Changes to a helical minibinder against a ribonuclease R winged-helix domain protein

The target is a ribonuclease R winged-helix domain-containing protein from Pseudomonadota, possibly just one domain of it: MGLAEHKREDRRLLILKALASENDYAISDMVIRSMLREYGHSESADTIRTDIAWLDEQGLVTSERVGVATVAIITDRGLDVANGHSIVPGVRRPRPGECNG

The starting design is an 81-residue minibinder: SNSEILRRYFRAQNRIFRKMKKNGPSRREVARIFAAFFADADNFPDASEKVKSLLKRFDISEDEFREFQSAFRDLMEEFDQ

The two are predicted to dock like this:
């Protein structure tokens, strides 16, 4: 699997980590996009929305569309993945030291 | 590099979230409440009756909501164009 797949898997983990920092509260796709830009990932709005939809389908987030915004909140399973306690194909595995383990 | 707009936004959001967390809303209710706030972010001082009742329910002051709206508006102008 090539560079594009690695980038996608890394981006998905970063989205989960962003949501995990406020794990009981929703964050909009617009705010998530701004956070990822700070992490060096300049992604289109469509890319972020596609990732949120994929994460929702895997049960790692729940999402809801309100007007032009998509808001997402991490699930308990998504928290396990963000913290390295579970592995889901399609999401980069956190390295040892990224998570307190 | 310049994450001051994001820091201001999360400071304002977290102040509101801490008050909501004290009252114990479900995850779905949190998403619905936050969606209502996003829908009214540009409509201060004429926040909808839905938002006004949420502010009262969670003891969120008008100043706290105004700061959230302002921080969200600045974030939208800086990052989402």
């Amino acid at each position: 699997m090539g560079l594009a797949e690695h980038k996608r898997e890394d981006r998905r983990l970063l989205i989960l980590k962003a949501l995990a920092s406020e794990n009981d509260y929703a964050i909009s796709d617009m705010v998530i996009r701004s956070m990822l830009r700070e992490y060096g990932h300049s992604e289109s709005a469509d890319t972020i929305r596609t990732d949120i939809a994929w994460l929702d389908e895997q049960g790692l987030v729940t999402s809801e569309r309100v007007g032009v915004a998509t808001v997402a909140i991490i699930t308990d399973r998504g928290l396990d993945v963000a913290n390295g306690h579970s592995i889901v194909p399609g999401v980069r595995r956190p390295r040892p030291g990224e998570c307190n383990g | 590099s310049n994450s001051e707009i994001l820091r201001r936004y999360f400071r304002a959001q977290n102040r509101i979230f801490r008050k909501m967390k004290k009252n114990g809303p479900s995850r779905r209710e949190v998403a619905r409440i936050f969606a209502a706030f996003f829908a009214d972010a540009d409509n201060f001082p004429d926040a909808s009756e839905k938002v006004k009742s949420l502010l009262k329910r969670f003891d969120i002051s008008e100043d706290e909501f105004r700061e959230f709206q302002s921080a969200f508006r600045d974030l939208m102008e800086e990052f989402d164009q």

Binder helices 1 and 4 meet a helical stretch of the target, where M30, V31 and M35 offer a greasy surface beside S34, R37 and E38. Binder helix 2 lies across strands bearing target V66, V71 and I73, and helices 1 and 2 both reach the target loop from D24 to S28. All structures and outcomes here are a model's predictions, and real binding may differ. Each round changes the baseline, meaning the best binder design so far.

We begin with N14→R in helix 1, where the asparagine makes no consistent contact with the target. The design ranks higher and becomes the baseline. The arginine forms a salt bridge with target E22 and both hydrogen-bonds to and rests against target Y25, so its reach and charge probably explain the gain. Binder R28 also picks up contacts along target T62 to E64.

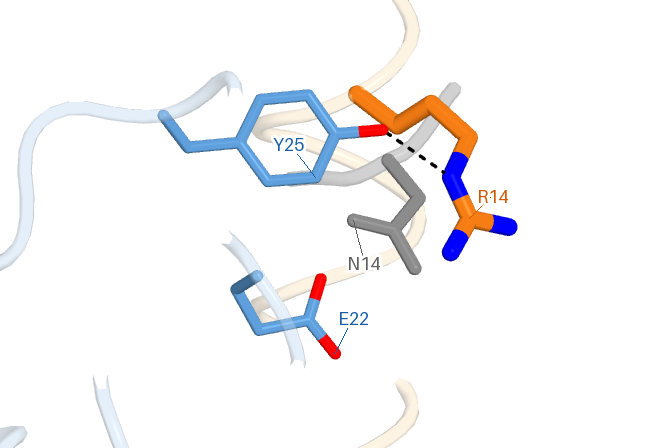
N14→R, with the old side chain in gray, the new one in orange, and target E22 and Y25 in blue. The close-ups each come from a single predicted structure, whose polar contacts are dashed; the text goes by what most predictions agree on, which may be fewer bonds.

Next comes F10→P/A31→I/A35→S/F79→M. F10 covers target E22, I27, V31 and M35, and F79 lies on target S34 and R37. A31 sits against target E64 and I73, and A35 against target V66 and V71. This ranks far lower. The model cannot place the binder reliably, so there are no new contacts to read. A proline disrupting helix 1 is a natural suspect, but the other changes may contribute.

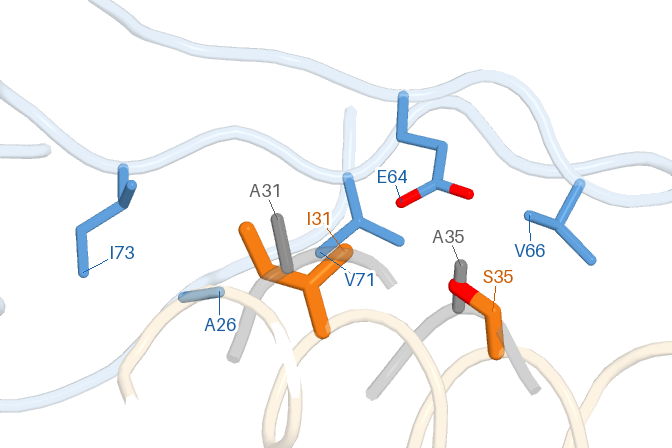
A31→I/A35→S beside target E64, V66, V71 and I73.

R28→D reverses the charge of a helix 2 residue that pairs with target D56 and E64, leans on target T62 and hydrogen-bonds to the target backbone at S63. The result ranks lower. The aspartate only grazes T62, and binder A31 loses touch with E64. A short acid is probably unwelcome beside these target carboxylates.

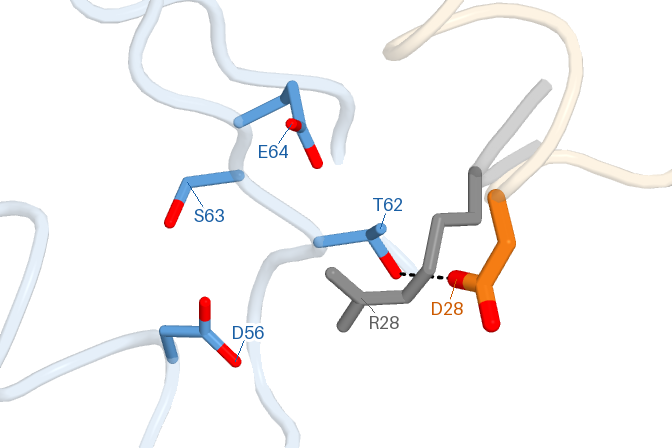
R28→D with target D56, T62, S63 and E64.

In S3→E/R32→F/F38→Y/F72→Y, the serine starts out hydrogen-bonded to target E38 and the arginine paired with target E64, while F38 rests on target S28 and V71 and F72 on target V31. The combination ranks lower. E3 merely brushes target E38, F32 trades the salt bridge for a faint touch on target V66, and Y38 loses target V71, though Y72 keeps its contact. Giving up the polar interactions with the two glutamates is plausibly part of the cost.

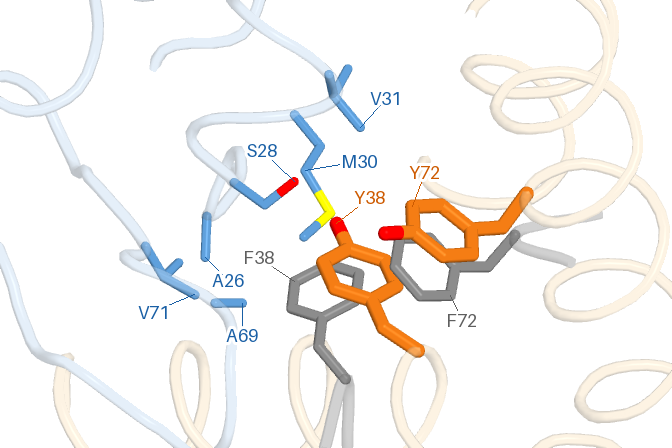
F38→Y/F72→Y near target S28, M30, V31 and V71.

A39→L enlarges a helix 2 alanine that sits against target V66. It ranks below the baseline. The leucine still touches only V66, while binder A31 loses target I73 and binder E78 gains a backbone hydrogen bond to target R37. The extra bulk may nudge helix 2 off its seat.

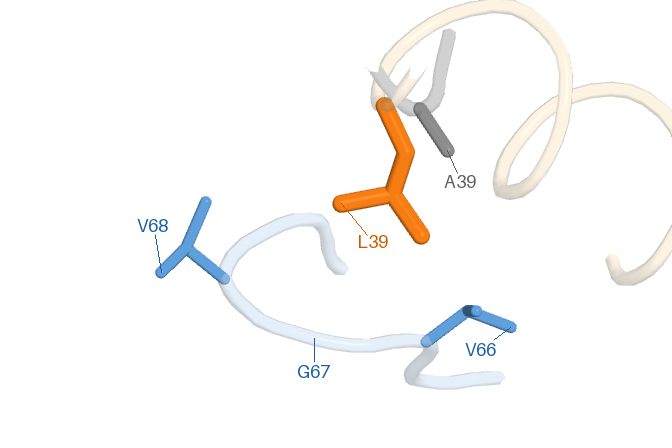
A39→L next to target V66, G67 and V68.

The following round is S3→F/F10→W/A31→V, replacing the serine bonded to target E38, the ring over target E22, I27, V31 and M35, and the alanine on target E64 and I73. It ranks lower. F3 lies against E38 without the hydrogen bond, and W10 misses I27. The new valine touches more of the strands, but binder R28 loses target E64 and binder V30 loses target I73, which suggests that bulk here comes at the neighbors' expense.

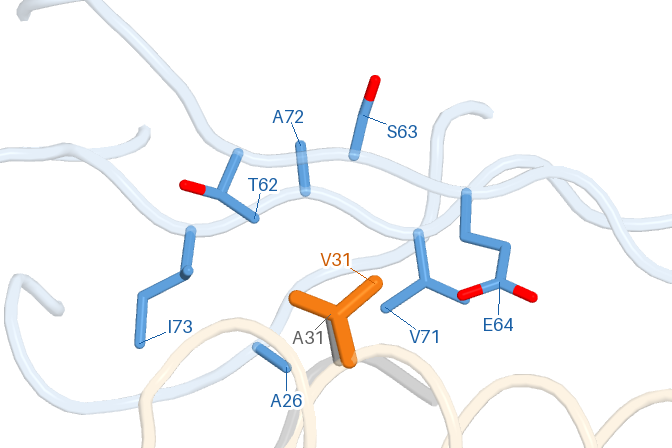
A31→V among target T62, S63, E64, V71 and I73.

F10→R/F79→L changes that same helix 1 ring along with the helix 4 ring on target S34 and R37. The pair ranks lower. R10 forms a salt bridge with target E22 but abandons the hydrophobic contacts, while L79 touches target M30 and S34 and bonds to R37 through its own backbone. Binder R28 and V30 also lose contacts on the strands. A charge beside the greasy patch may be the trouble, though the two changes cannot be separated here.

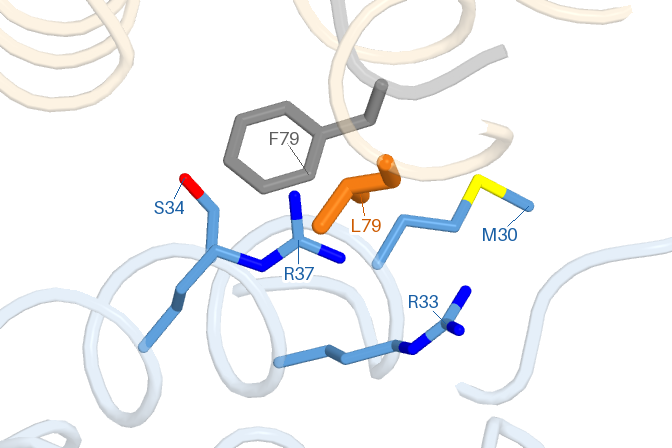
F79→L with target M30, R33, S34 and R37.

L6→Y/R28→P replaces a leucine lying on target M35 and E38 and the arginine paired with target D56 and E64. The design ranks about level, and the baseline stays. Y6 adds hydrogen bonds to target S34 and the backbone of target M35, whereas P28 keeps only target T62. A gain may be offsetting a loss, or removing this arginine may simply cost less than putting an acid in its place.

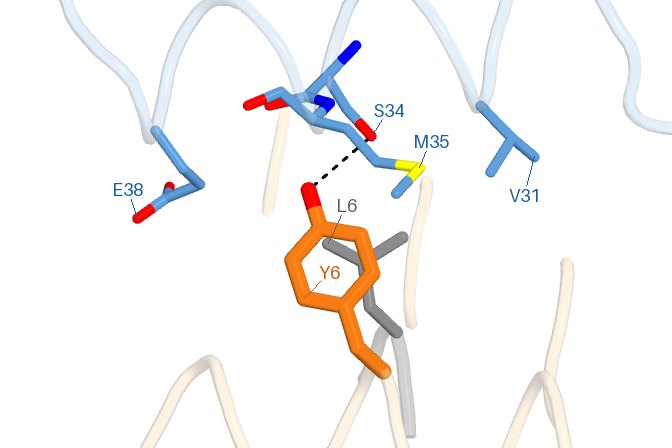
L6→Y beside target V31, S34, M35 and E38.

With Q13→Y/K21→I/M76→L, the outgoing glutamine bonds to the backbone of target A26, the lysine just reaches target D24, and the methionine rests on target M30. This variant ranks lower. Y13 keeps the bond and adds packing on target Y25 and A26, L76 stays on M30, I21 makes no lasting contact, and binder V30 loses target I73. Less positive charge near D24 may matter, but the contacts give no clear explanation.

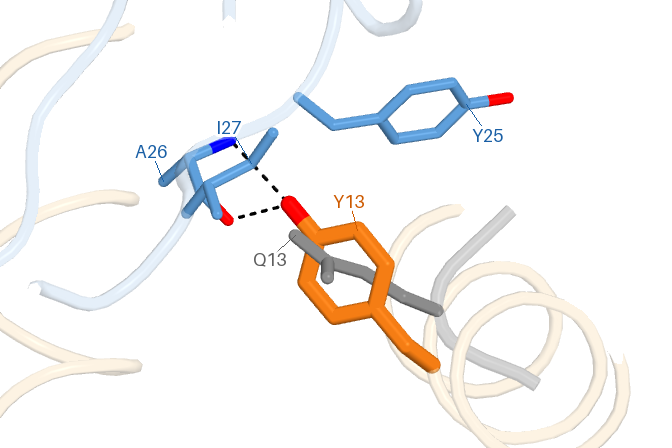
Q13→Y at target Y25, A26 and I27.

Then we have A12→L/F17→Q/V30→R/F72→Y. A12 has no regular partner, F17 lies on target D24 and Y25, V30 on target I73, and F72 on target V31. The design ranks far higher, and all four changes join R14 in the baseline. Q17 hydrogen-bonds to the backbone of target A26, R30 engages both the carboxylate and the backbone of target D24, and binder R27 pairs with D24 too. L12 remains off the interface and Y72 stays on V31. Better polar pairing with the loop is the likeliest cause, although no change is tested alone.

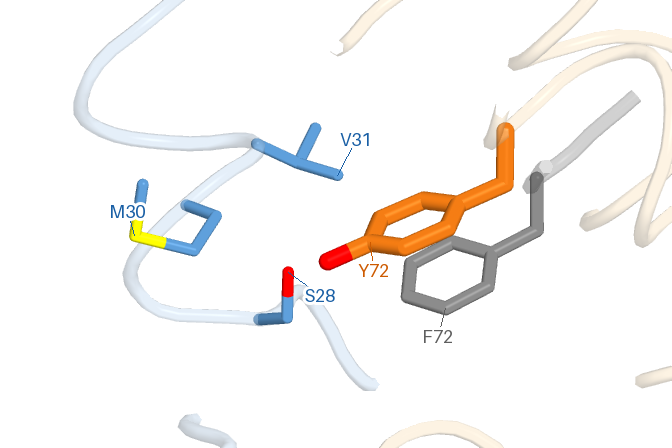
F72→Y with target S28, M30 and V31.

F38→Y, now by itself, adds a hydroxyl to the ring resting on target S28 and V71. It ranks far lower. The tyrosine keeps both partners and other helix 2 residues even gain packing, so the contacts do not explain the drop. Perhaps the hydroxyl is partly buried without a hydrogen-bond partner, which would also fit the earlier round containing this change.

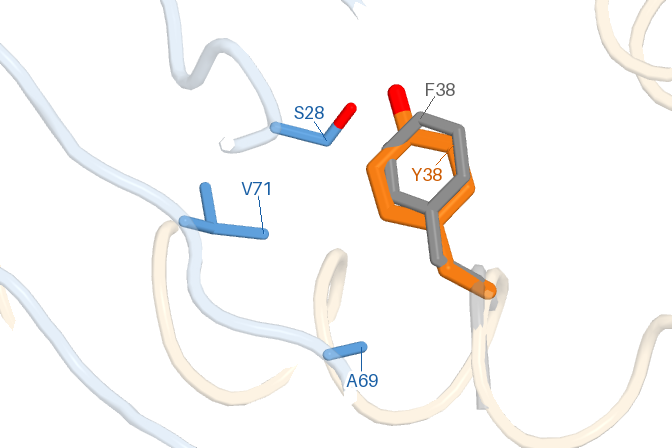
F38→Y against target S28, A69 and V71.

N2→D/F79→L changes an asparagine in glancing contact with target E38 and the phenylalanine on target S34 and R37. This ranks higher, and both changes are kept. D2 still hardly meets E38, while L79 spreads across target M30, R33, S34 and R37, and binder F34 gains target V71. Leucine may fit this helical surface better. If so, the earlier drop with L79 would owe more to the accompanying R10, but D2 could also be helping here.

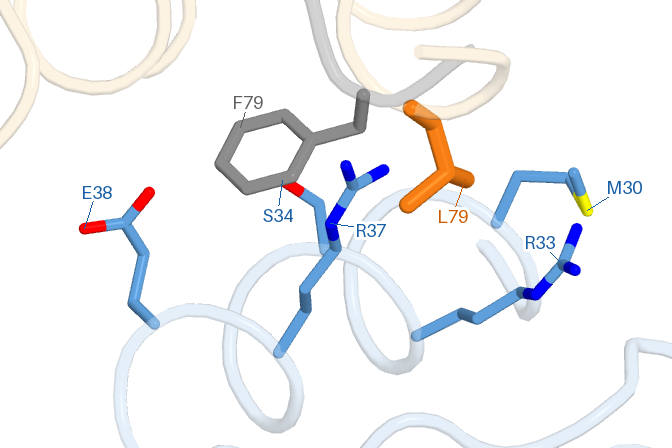
F79→L along target M30, R33, S34, R37 and E38.

In S1→M/Q17→F/A31→Q/R32→H, the terminal serine skims target E38, the glutamine bonds to the target backbone at A26, the alanine sits on target E64 and I73, and the arginine pairs with that same E64. The set ranks far below the baseline. M1 reaches target R37, but F17 cannot make the backbone bond, Q31 scarcely meets E64, and H32 has no stable partner. Binder R27 and R28 lose contacts as well. Weakening the polar anchors on both the loop and the strands probably accounts for the fall.

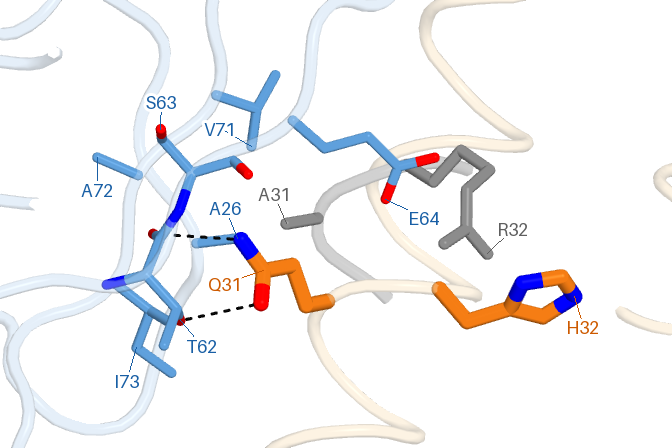
A31→Q/R32→H facing target T62, S63, E64 and I73.

F10→L/A36→G/V51→I takes a ring now touching target E22, V31 and M35, an alanine at the edge of target V66, and a helix 3 valine off the interface. The design ranks higher and becomes the baseline. L10 touches only E22, and G36 and I51 add no contacts. Elsewhere, binder R18 gains target Y25 and binder F38 gains target A69, while binder F34 loses target V71. Smaller side chains may let the helices settle differently, but the contacts leave the cause open.

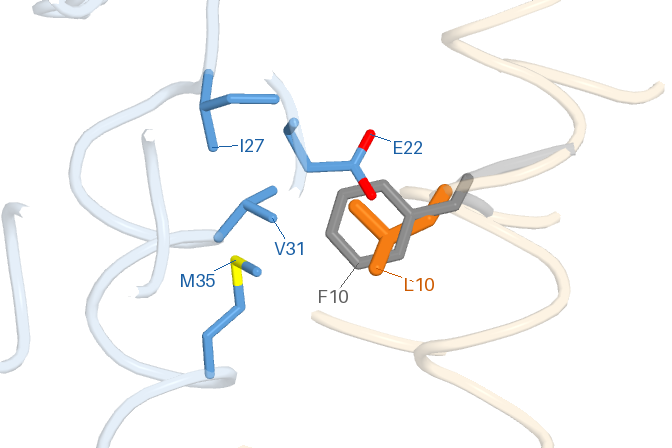
F10→L with target E22, I27, V31 and M35.

D2→E/R32→L/Y72→F alters an aspartate that by now pairs with target R37, the arginine paired with target E64, and the tyrosine on target V31. The outcome is a lower rank. E2 keeps its salt bridge but comes near the like charge of target E38, and F72 adds target M30. L32 touches E64 with no charge to offer, and binder A31 loses target E64 and I73, so a looser helix 2 is a reasonable guess.

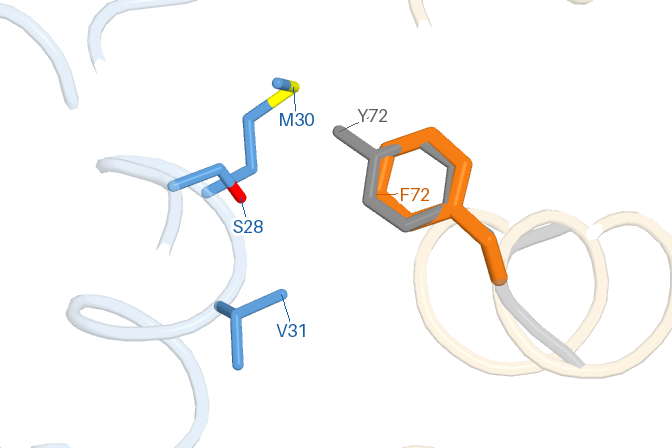
Y72→F near target S28, M30 and V31.

D2→E/R32→K/M76→V revisits those partners of target R37 and E64 and shortens the methionine on target M30. The ranking is essentially unchanged, so the baseline stands. E2 again pairs with R37 close to target E38, V76 holds M30, and K32 lies on E64 without a salt bridge. Since E2 appears in both rounds, it is unlikely to explain the previous drop alone, and a positive charge at binder position 32 may matter more than the exact pairing.

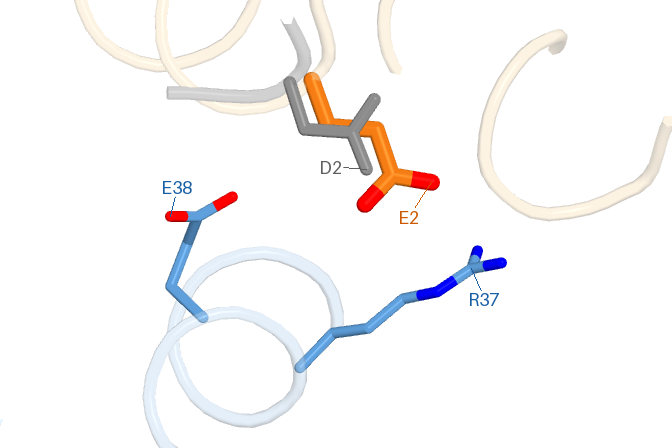
D2→E beside target R37 and E38.

The best design carries N2→D/F10→L/A12→L/N14→R/F17→Q/V30→R/A36→G/V51→I/F72→Y/F79→L. It ranks far higher than the start, and its interface is predicted with confidence. Its sequence is: SDSEILRRYLRLQRRIQRKMKKNGPSRRERARIFAGFFADADNFPDASEKIKSLLKRFDISEDEFREFQSAYRDLMEELDQ

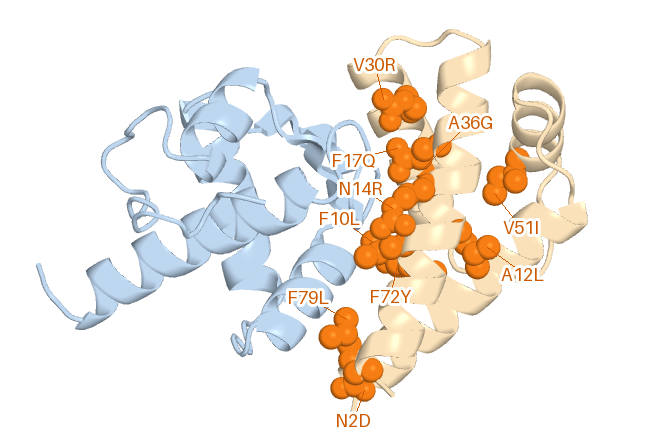
The whole final complex, with the target in pale blue, the binder in pale orange, and side chains that differ from the start as orange spheres.

The predictions favor a binder that meets this target's acidic residues with long, positive side chains: R14 at target E22, K21, R27 and R30 at target D24, and R28 and R32 at target E64, with lysine apparently tolerated at position 32. Single changes directly support R14 and R28. The target loop also seems to reward hydrogen-bond donors, such as binder Q17 at the backbone of A26. On the target's helical surface, the favored design uses hydrophobic and aromatic side chains, namely binder L6, Y9, Y72, L75, M76 and L79, with leucine at position 10 and an acid at position 2 facing target R37. Against the strands, it keeps binder positions 31, 35 and 39 small and retains F38.

The predictions most clearly disfavor tyrosine at binder position 38, aspartate at 28 and leucine at 39. With less certainty, because the changes come in groups, they also argue against enlarging position 31, removing the positive charge at 32, and placing proline, tryptophan or arginine at 10.